# A minibinder on the surface of fungal Ard1

The surface that this binder covers centers on a helix rich in tyrosine and leucine. A second helix lies to one side, and to the other are strands and loops that offer aromatic rings, charges and backbone hydrogen-bonding groups. The target is Ard1, the catalytic subunit of the fungal N-terminal acetyltransferase A complex, and the binder is a 71-residue protein with four helices.

Target sequence: MNVRQARAQDLLGMQNCNLHNLPENYQLKYYLYHIATWPQLSFVAEDDKGRIIGYVLAKMDEEPSDALHGHITSLSVMRKYRRLGIAEKLMRLSQRAMAEAFNAQYVSLHVRRGNIAALNLYRDNLKFSVHEIEAGYYADGEDAYAMRLDLRK

Starting binder: GFSPGFKQASQIERLGRFSNREHAEYVAAKMLKPGTDPAAVIASAREAKKNPDARELLEPLIEVVDRVFNR

Predicted complex (target, then binder):
């Protein structure tokens, strides 16, 4: 297993990983937008045959009204590779890059109110805090926790 | 469908409506900003376009970036 910065060669593999794991389906245009604009912020995990088994897709907020900050757009790890710390490693690499390459003061993300496993990862392992609850954030009407982690040293 | 966040949903909808050429021009303009790495991204895109499933998306980006950064 290897974790490395995402490249344009990974677009289809990231999309395939997302289709197996998440209800939101992103067009390749959206993946390329992230990779081209903030190449430092997105990472992939690959097996020993080079297959993409997990990724983090991240960006900087382009219109900040307060502090510069990053955003985790999507995090996915294939089911049989979960509970090996891969998601945590992907997230920590992205957060470090946000602080170092873009001087981000914090990172934000949204997680479905009912996704207890993801909430536990973000809050308990990665120490994100709930900033607010956004009613009806998802297309099916589910609320999101808007979560933040301070990146200032 | 995709769950709209206030800012995220608007951006996803806008990008989805772009042709591949419009997308390429939009992304290329973003690559003019500090903190980007156009040379590395284009090298990666040239390799990635060898896969025909991605070629139609990547070819216009390479063309636009070559025009902008090689004048």
């Amino acid at each position: 297993m290897n974790v490395r910065q995402a490249r344009a060669q990974d677009l289809l593999g990231m999309q395939n990983c997302n289709l197996h794991n998440l209800p939101e389906n992103y067009q390749l245009k959206y993946y390329l937008y992230h990779i081209a604009t903030w190449p430092q912020l997105s990472f992939v995990a690959e097996d020993d045959k080079g297959r993409i088994i997990g990724y983090v897709l991240a960006k900087m907020d382009e219109e900040p009204s307060d502090a510069l900050h990053g955003h985790i757009t999507s995090l996915s790890v294939m089911r049989k590779y979960r509970r090996l710390g891969i998601a945590e490693k992907l997230m920590r690499l992205s957060q470090r890059a946000m602080a170092e390459a873009f001087n981000a003061q914090y990172v934000s993300l949204h997680v479905r109110r009912g996704n207890i496993a993801a909430l536990n990862l973000y809050r308990d392992n990665l120490k994100f805090s709930v900033h607010e609850i956004e009613a009806g954030y998802y297309a099916d009407g589910e609320d999101a926790y808007a979560m933040r982690l301070d990146l200032r040293k | 469908g995709f769950s709209p966040g206030f800012k995220q949903a608007s951006q996803i909808e806008r990008l989805g409506r772009f042709s591949n050429r419009e997308h390429a021009e939009y992304v290329a303009a973003k690559m003019l900003k500090p903190g980007t790495d156009p040379a590395a991204v284009i090298a990666s895109a040239r390799e990635a376009k060898k896969n025909p499933d991605a070629r139609e998306l990547l070819e216009p980006l390479i063309e636009v970036v070559d025009r902008v950064f090689n004048r």

Structures and outcomes alike are computed, so each verdict comes from a prediction rather than an assay. Every variant is compared with the template, meaning the best design up to that point.

In the starting binder, helices 1 and 2 meet over target Tyr33, helix 3 lies against target Ala8 and Gln9, and the leucines of helix 4 gather around target Leu32.

## The flanks of the central helix

Glutamate in place of Ser44, in binder helix 3, is strongly disfavored by the calculation. The serine hydrogen-bonds to target Gln9 and the backbone of target Ala8. The variant cannot be placed reliably on the target, so there are no new contacts to explain the result. The starting binder remains the template.

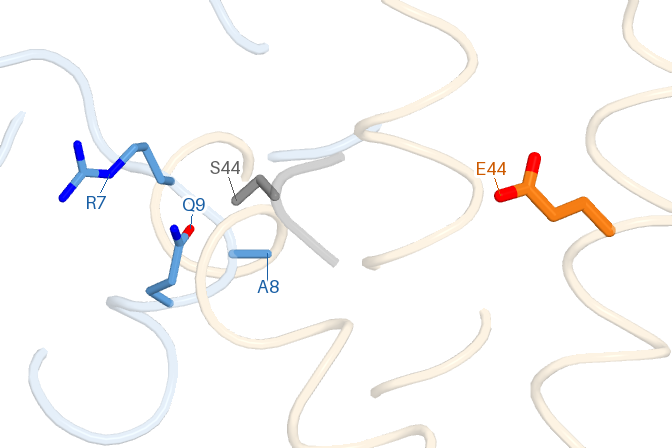
Glutamate (orange) in place of Ser44 (gray) beside target Arg7, Ala8 and Gln9 (blue), with the variant laid onto the template's pose. Throughout, dashed lines are the polar contacts of just the one model drawn; the text counts only contacts that most of the models share.

With lysine in place of Phe6 in helix 1 and leucine in place of Phe18 in the following loop, the modelled interface improves greatly. Phe6 only grazes target Tyr137, whereas lysine lies along target Tyr137, Tyr138 and Ala139, hydrogen-bonds to the Gly136 backbone there, and pairs its own backbone with that of Tyr137. Position 18 keeps its backbone bond to target Lys29. The contacts point to lysine, whose amine suits exposed carbonyls, although neither substitution is tested alone. Both enter the template.

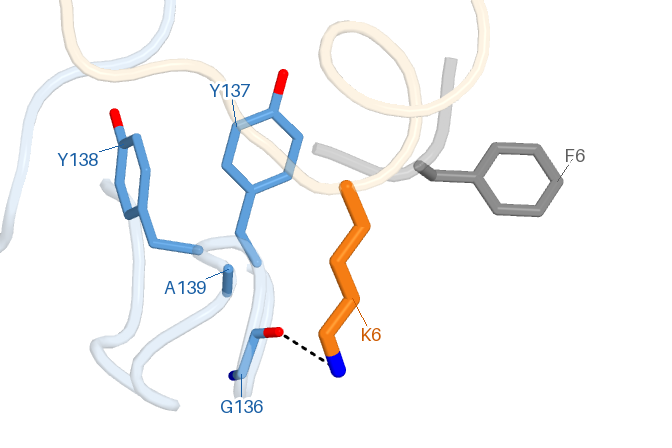
Lysine in place of Phe6 beside target Gly136 to Ala139, with the old binder laid onto the new pose.

Leucine in place of Ala54, in helix 4, is predicted to be helpful. Alanine scarcely reaches target Leu12, while leucine rests against both Leu11 and Leu12 of the target. Binder Asn51 and Asp53 give up their contacts with that Leu12, so the gain plausibly comes from giving a nonpolar patch a nonpolar partner. Leu54 is carried forward.

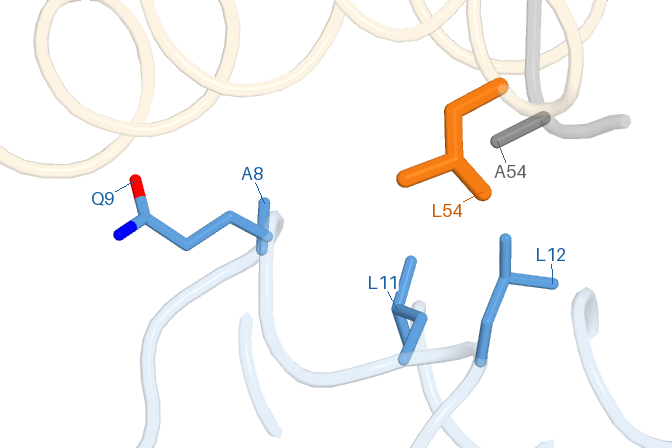
Leucine in place of Ala54, with target Ala8, Gln9, Leu11 and Leu12.

The next variant has isoleucine in place of Gly1, arginine in place of Lys6 and arginine in place of Ala48, and the modelled interface deteriorates sharply. Ile1 adds a backbone bond to target Leu75. Arg6 retains the hydrogen bonds to the target loop but no longer lies against its Tyr138. In helix 3, Arg48 loses alanine's fit against target Ala8 and Gln9. Either arginine could be responsible, and none of the three is kept.

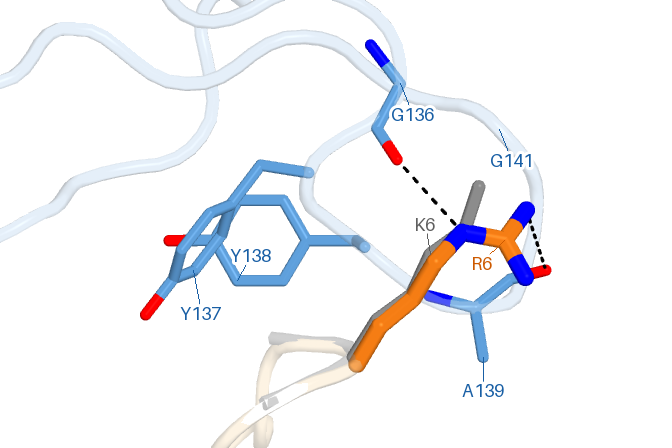
Arginine in place of Lys6, with target Gly136, Tyr137, Tyr138 and Ala139.

## The central tyrosines and their borders

Leucine in place of Gln11, in helix 1, is predicted to be harmless, though no help. It covers target Tyr30 and Tyr33 as glutamine does, but cannot hydrogen-bond to Tyr33. Nonpolar contact with the rings may make up for the missing bond. The template keeps glutamine.

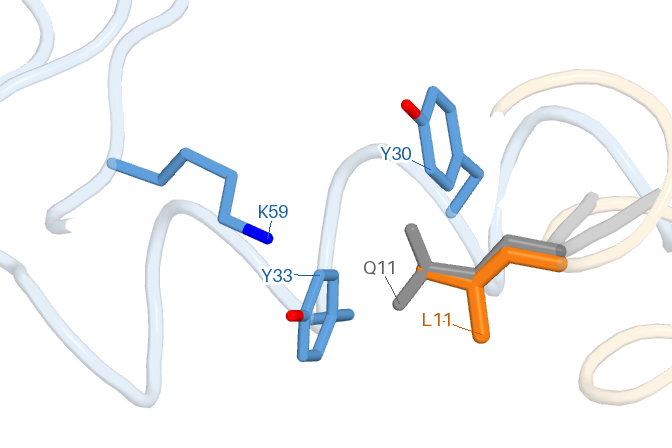
Leucine in place of Gln11, with target Tyr30, Tyr33 and Lys59.

Glutamate in place of Gln8, methionine in place of Leu18 and phenylalanine in place of Pro34 are together favored by the calculation. Glu8 turns a glancing contact with target His71 into a hydrogen bond, and Met18 preserves the backbone bond to target Lys29. At the end of helix 2, where proline only brushes target Phe102, the new ring settles against target Thr37, Trp38 and Glu62. This broader coverage is a likely contributor, but the credit belongs to the group, and all three join the template.

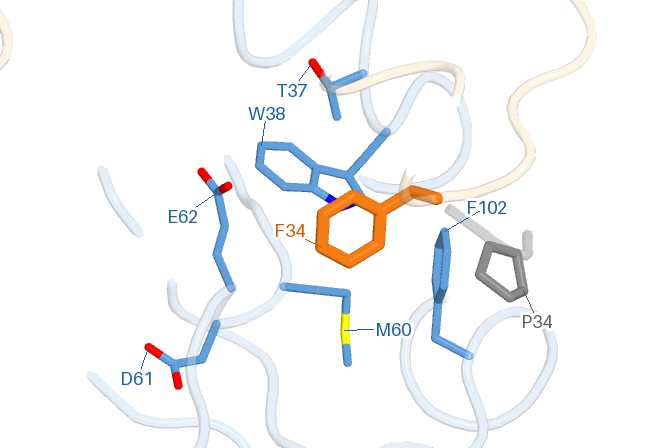
Phenylalanine in place of Pro34, with target Thr37, Trp38, Glu62 and Phe102.

A variant with arginine in place of Gly1, tryptophan in place of Ile12 and tyrosine in place of Arg17 is predicted to be harmful. In helix 1, Ile12 fits among target Leu22, Tyr26 and Tyr30. Tryptophan keeps the tyrosines but trades the leucine for polar target Asn25 and Gln27. Arg1 reaches target Leu22, and Tyr17 finds no lasting partner. The indole may be too bulky here, although its effect is not isolated. The template stands.

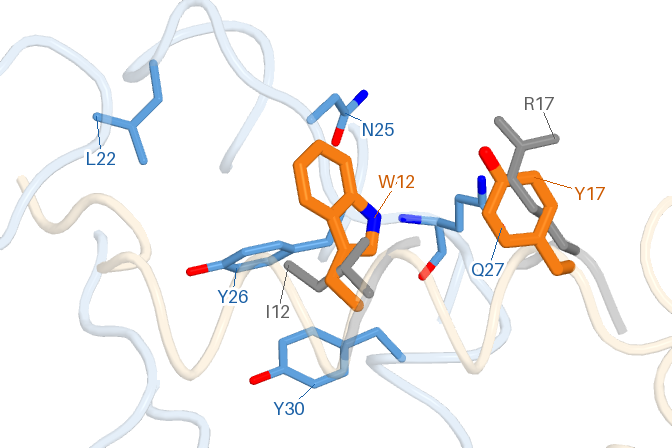
Tryptophan in place of Ile12 and tyrosine in place of Arg17, with target Leu22, Asn25, Tyr26, Gln27 and Tyr30.

## The leucine patches and the rim

With tryptophan in place of Val27 and glutamate in place of Leu54, the modelled interface deteriorates severely. In helix 2, valine touches target Tyr33; tryptophan spreads onto target Leu32 and Ala36 as well, and binder Met31 loses its contact with that alanine. Glu54 keeps target Leu12 but loses Leu11. Crowding at the center and a charge on a nonpolar patch are both reasonable explanations. Neither substitution is retained.

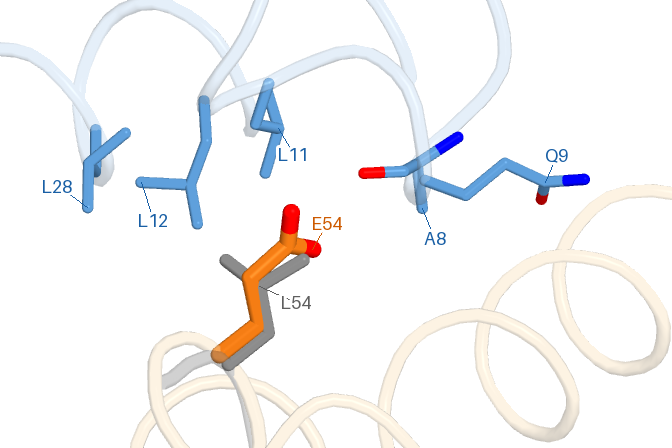
Glutamate in place of Leu54, with target Ala8, Gln9, Leu11, Leu12 and Leu28.

Phenylalanine in place of Ser3, in the binder's N-terminal loop, leaves the modelled interface about as good as before. A hydrogen bond to target Arg112 gives way to ring contact with target His20, and binder Glu8 loses its bond to target His71. The exchange appears roughly even, and serine stays.

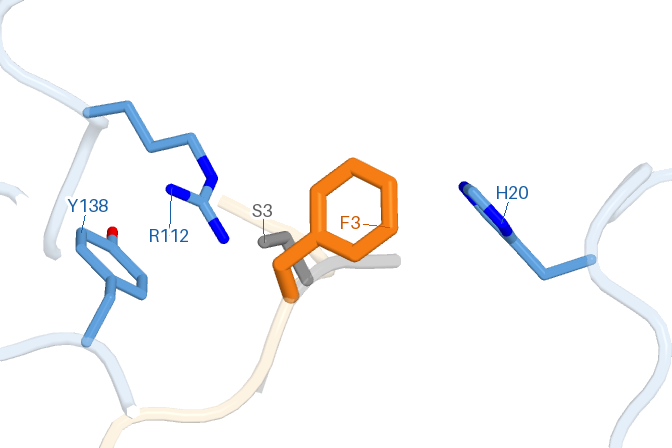
Phenylalanine in place of Ser3, with target His20, Arg112 and Tyr138.

Glutamate in place of Leu57, in helix 4, is neither favored nor disfavored. Leucine lies against target Leu28, Lys29 and Leu32, and glutamate retains only the first. The contacts do not readily explain this tolerance, though binder Leu58 and Leu61 still cover target Leu32. The template keeps its leucine.

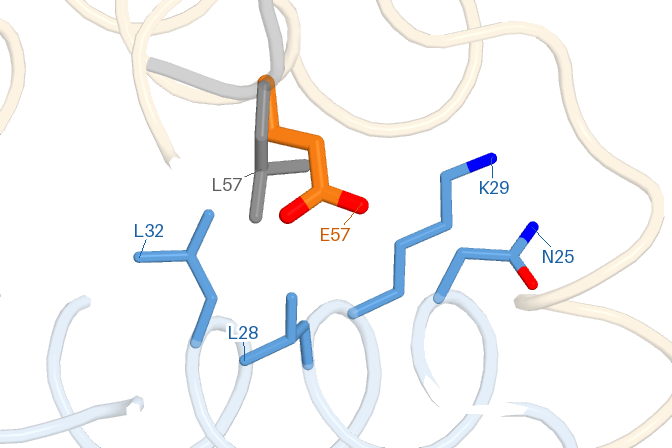
Glutamate in place of Leu57, with target Asn25, Leu28, Lys29 and Leu32.

Threonine in place of Ser19 makes no appreciable difference to the prediction. Both residues sit in the loop between helices 1 and 2 and merely skim target Lys29, so the added methyl group seems to have little to act on. It is not adopted.

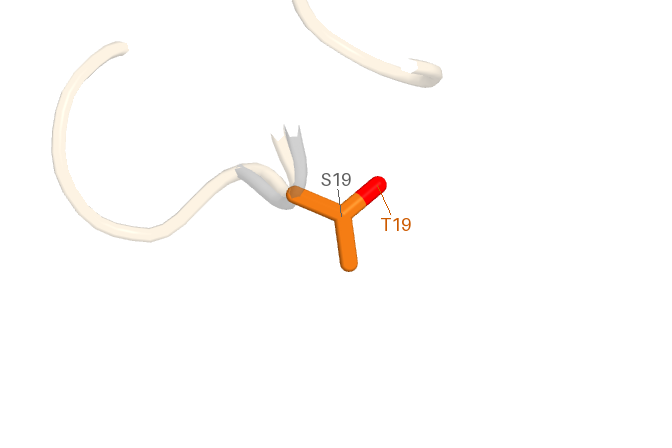
Threonine in place of Ser19, with no target residue near enough to be drawn.

Phenylalanine in place of Glu13, paired with methionine in place of Lys33, is predicted to be neutral. The ring gives helix 1 a hold on target Leu22 and Tyr26, where glutamate hardly reaches. In helix 2, methionine forfeits lysine's salt bridge and hydrogen bond to target Glu62. A gain may offset a loss, or both may be small. The template is unchanged.

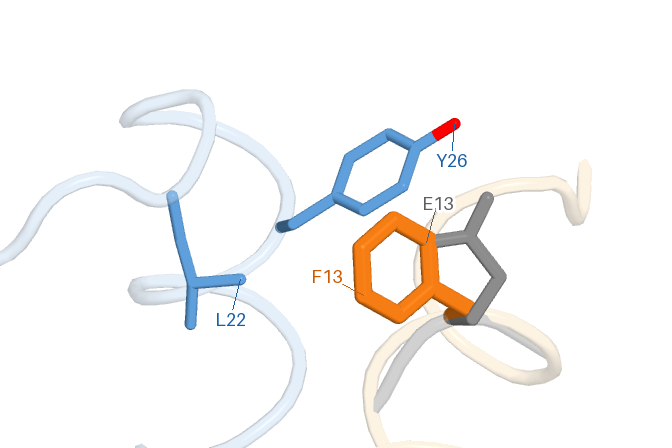
Phenylalanine in place of Glu13, with target Leu22 and Tyr26.

## Around target Gln9 and the Tyr137 loop

Three familiar substitutions come together next: leucine in place of Gln11, threonine in place of Ser19 and glutamate in place of Ser44. The modelled interface holds level. Leu11 touches target Tyr30 and Tyr33, Thr19 stays peripheral, and Glu44 exchanges serine's hydrogen bonds for contact with target Arg7. The heavy penalty for Glu44 in the starting binder thus depends on context; perhaps the contacts acquired since then hold the binder in place without the serine. This variant is not carried forward.

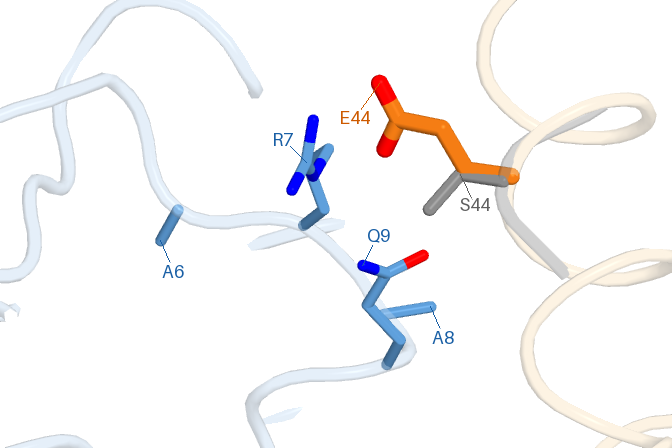
Glutamate in place of Ser44, with target Ala6, Arg7, Ala8 and Gln9.

Serine in place of Lys6 with phenylalanine in place of Ala48 is disfavored by the calculation. The short serine loses all of lysine's contacts with the target loop from Gly136 to Ala139. Phe48 keeps target Gln9 but leaves Ala8. As in the variant with two arginines, positions 6 and 48 change together, so their costs cannot be separated. Lysine and alanine remain.

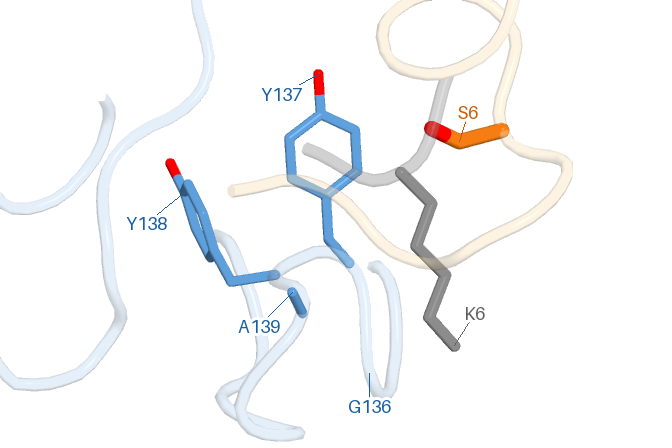
Serine in place of Lys6, with target Gly136 to Ala139.

## The binder's N-terminal loop and middle helices

With tryptophan in place of Phe2 and leucine in place of Met18, the prediction is essentially unchanged. Phe2 rests on target Asn18 and His20. Tryptophan stays with both and extends to target Thr73 and Ser74, while binder Glu8 loses its bond to target His71. Leu18 makes the same backbone bond as methionine, which suggests that the choice between these side chains matters little. Neither substitution is adopted.

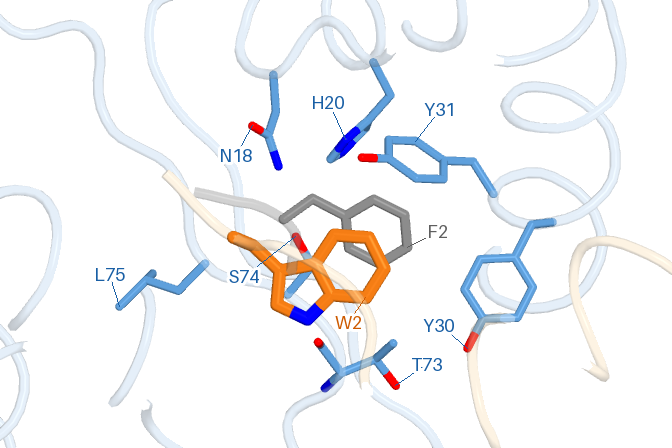
Tryptophan in place of Phe2, with target Asn18, His20, Thr73 and Ser74.

Serine in place of Ala48 is predicted to be harmless. It keeps alanine's fit against target Ala8 and Gln9 and adds a hydrogen bond to the Gln9 backbone, while binder Ser44 and Glu47 lose their contacts with that glutamine. A small polar residue apparently fits without net benefit, so alanine stays.

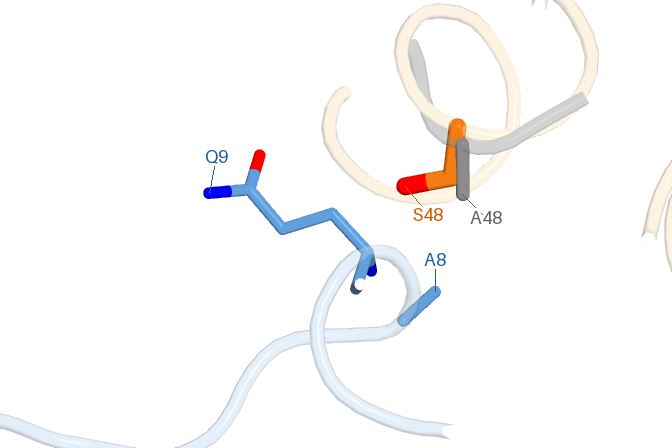
Serine in place of Ala48, with target Ala8 and Gln9.

Serine in place of Phe2, aspartate in place of His23 and valine in place of Thr36 are jointly predicted to be very harmful. Ser2 loses the ring's contacts, and Val36, in the loop after helix 2, keeps target Pro39 but drops a hydrogen bond to the target Thr37 backbone. In helix 2, His23 bonds to the backbone of target Lys29 and lies against Lys29 and Leu32, whereas aspartate makes almost no contact. A carboxylate cannot donate a hydrogen bond to a carbonyl, making Asp23 a plausible but unproven cause. All three are set aside.

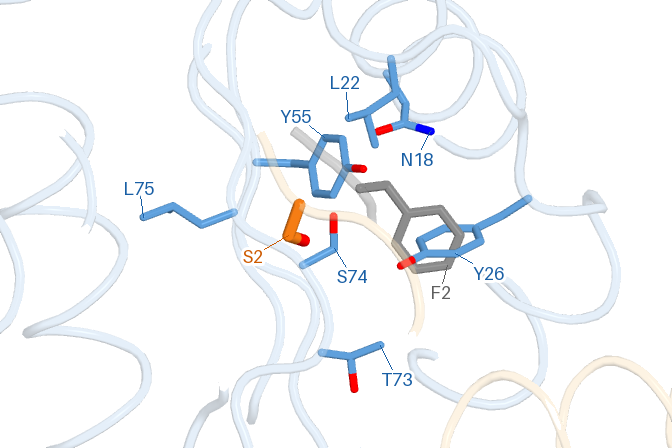
Serine in place of Phe2, with target Asn18, Leu22, Tyr26 and Thr73 to Leu75.

Leucine in place of Phe2 and isoleucine in place of Glu13 give a modelled interface on a par with the template's. Leu2 leaves target Asn18 and His20 for faint contacts nearby, and Ile13 has no consistent partner. Neither position seems to bear much of the load, and the template stays as it is.

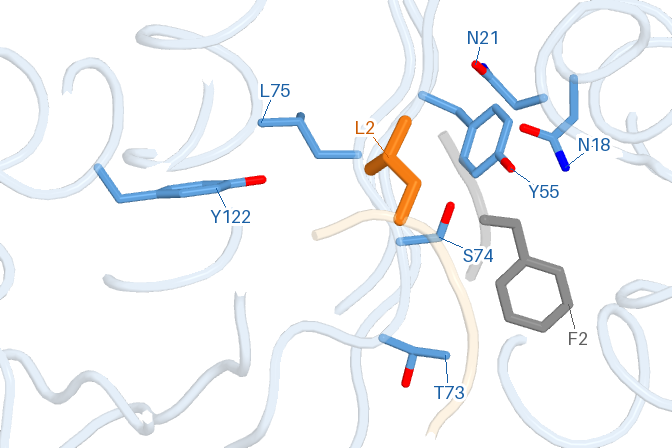
Leucine in place of Phe2, with target Asn18, Ser74, Leu75 and Tyr122.

Aspartate in place of Phe2, on its own, is predicted to be neutral and is not kept. It touches target Leu22 instead of Asn18 and His20. Since even a small charged residue can replace the ring, the large loss in the Ser2 variant more likely arises from position 23, position 36 or the combination.

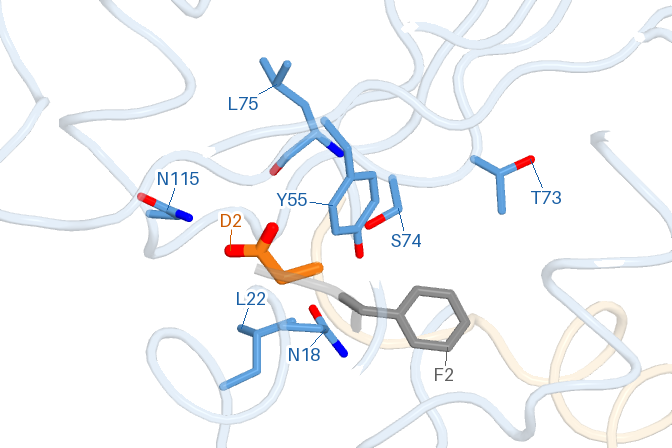
Aspartate in place of Phe2, with target Asn18, Leu22 and Thr73 to Leu75.

## The interface as a whole

The best design of the series is strongly favored over the start by the calculation, and its modelled pose is confident. It carries Lys6, Glu8, Met18, Phe34 and Leu54.

Final binder: GFSPGKKEASQIERLGRMSNREHAEYVAAKMLKFGTDPAAVIASAREAKKNPDLRELLEPLIEVVDRVFNR

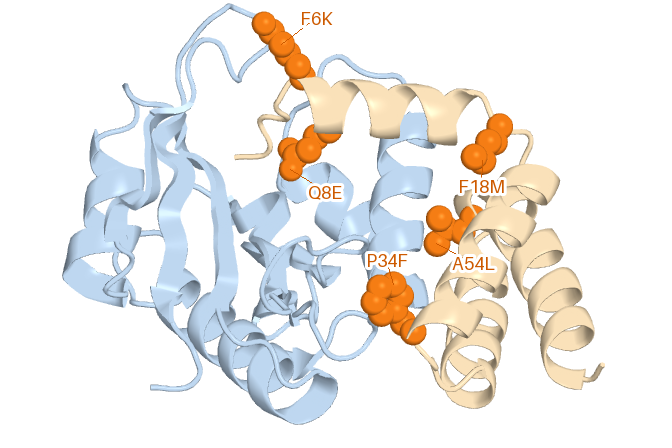
The final complex, with the target in pale blue, the binder in pale orange and the side chains that differ from the start as orange spheres.

Over the target's central helix, the predictions favor designs with a largely nonpolar cover. Binder Ile12, Leu15, Tyr26 and Val27 meet the target's tyrosines, the helix 4 leucines surround target Leu32, and binder His23 supplies a hydrogen bond to the target backbone. Several of these positions are never varied, so their roles rest on contacts alone.

On the flanks, the clearest preference is for a nonpolar side chain at binder position 54 that is long enough to reach target Leu11 and Leu12. With less certainty, because they arrive with other substitutions, the predictions favor lysine at 6 along the target's Tyr137 loop, an aromatic ring at 34 beside target Trp38, and a small residue at 48. A small hydrogen-bonding residue is the safer choice at 44, though its importance depends on the rest of the design. Binder positions 2, 3, 11, 13, 19 and 57 tolerate change without predicted gain.

The disfavored combinations suggest avoiding tryptophan at binder positions 12 and 27, bulk at 48, an acid at 23 or 54, and the loss of Lys6. In these models, the target favors side chains matched to the space available, with nonpolar groups on its leucines and hydrogen-bond donors at its exposed backbone.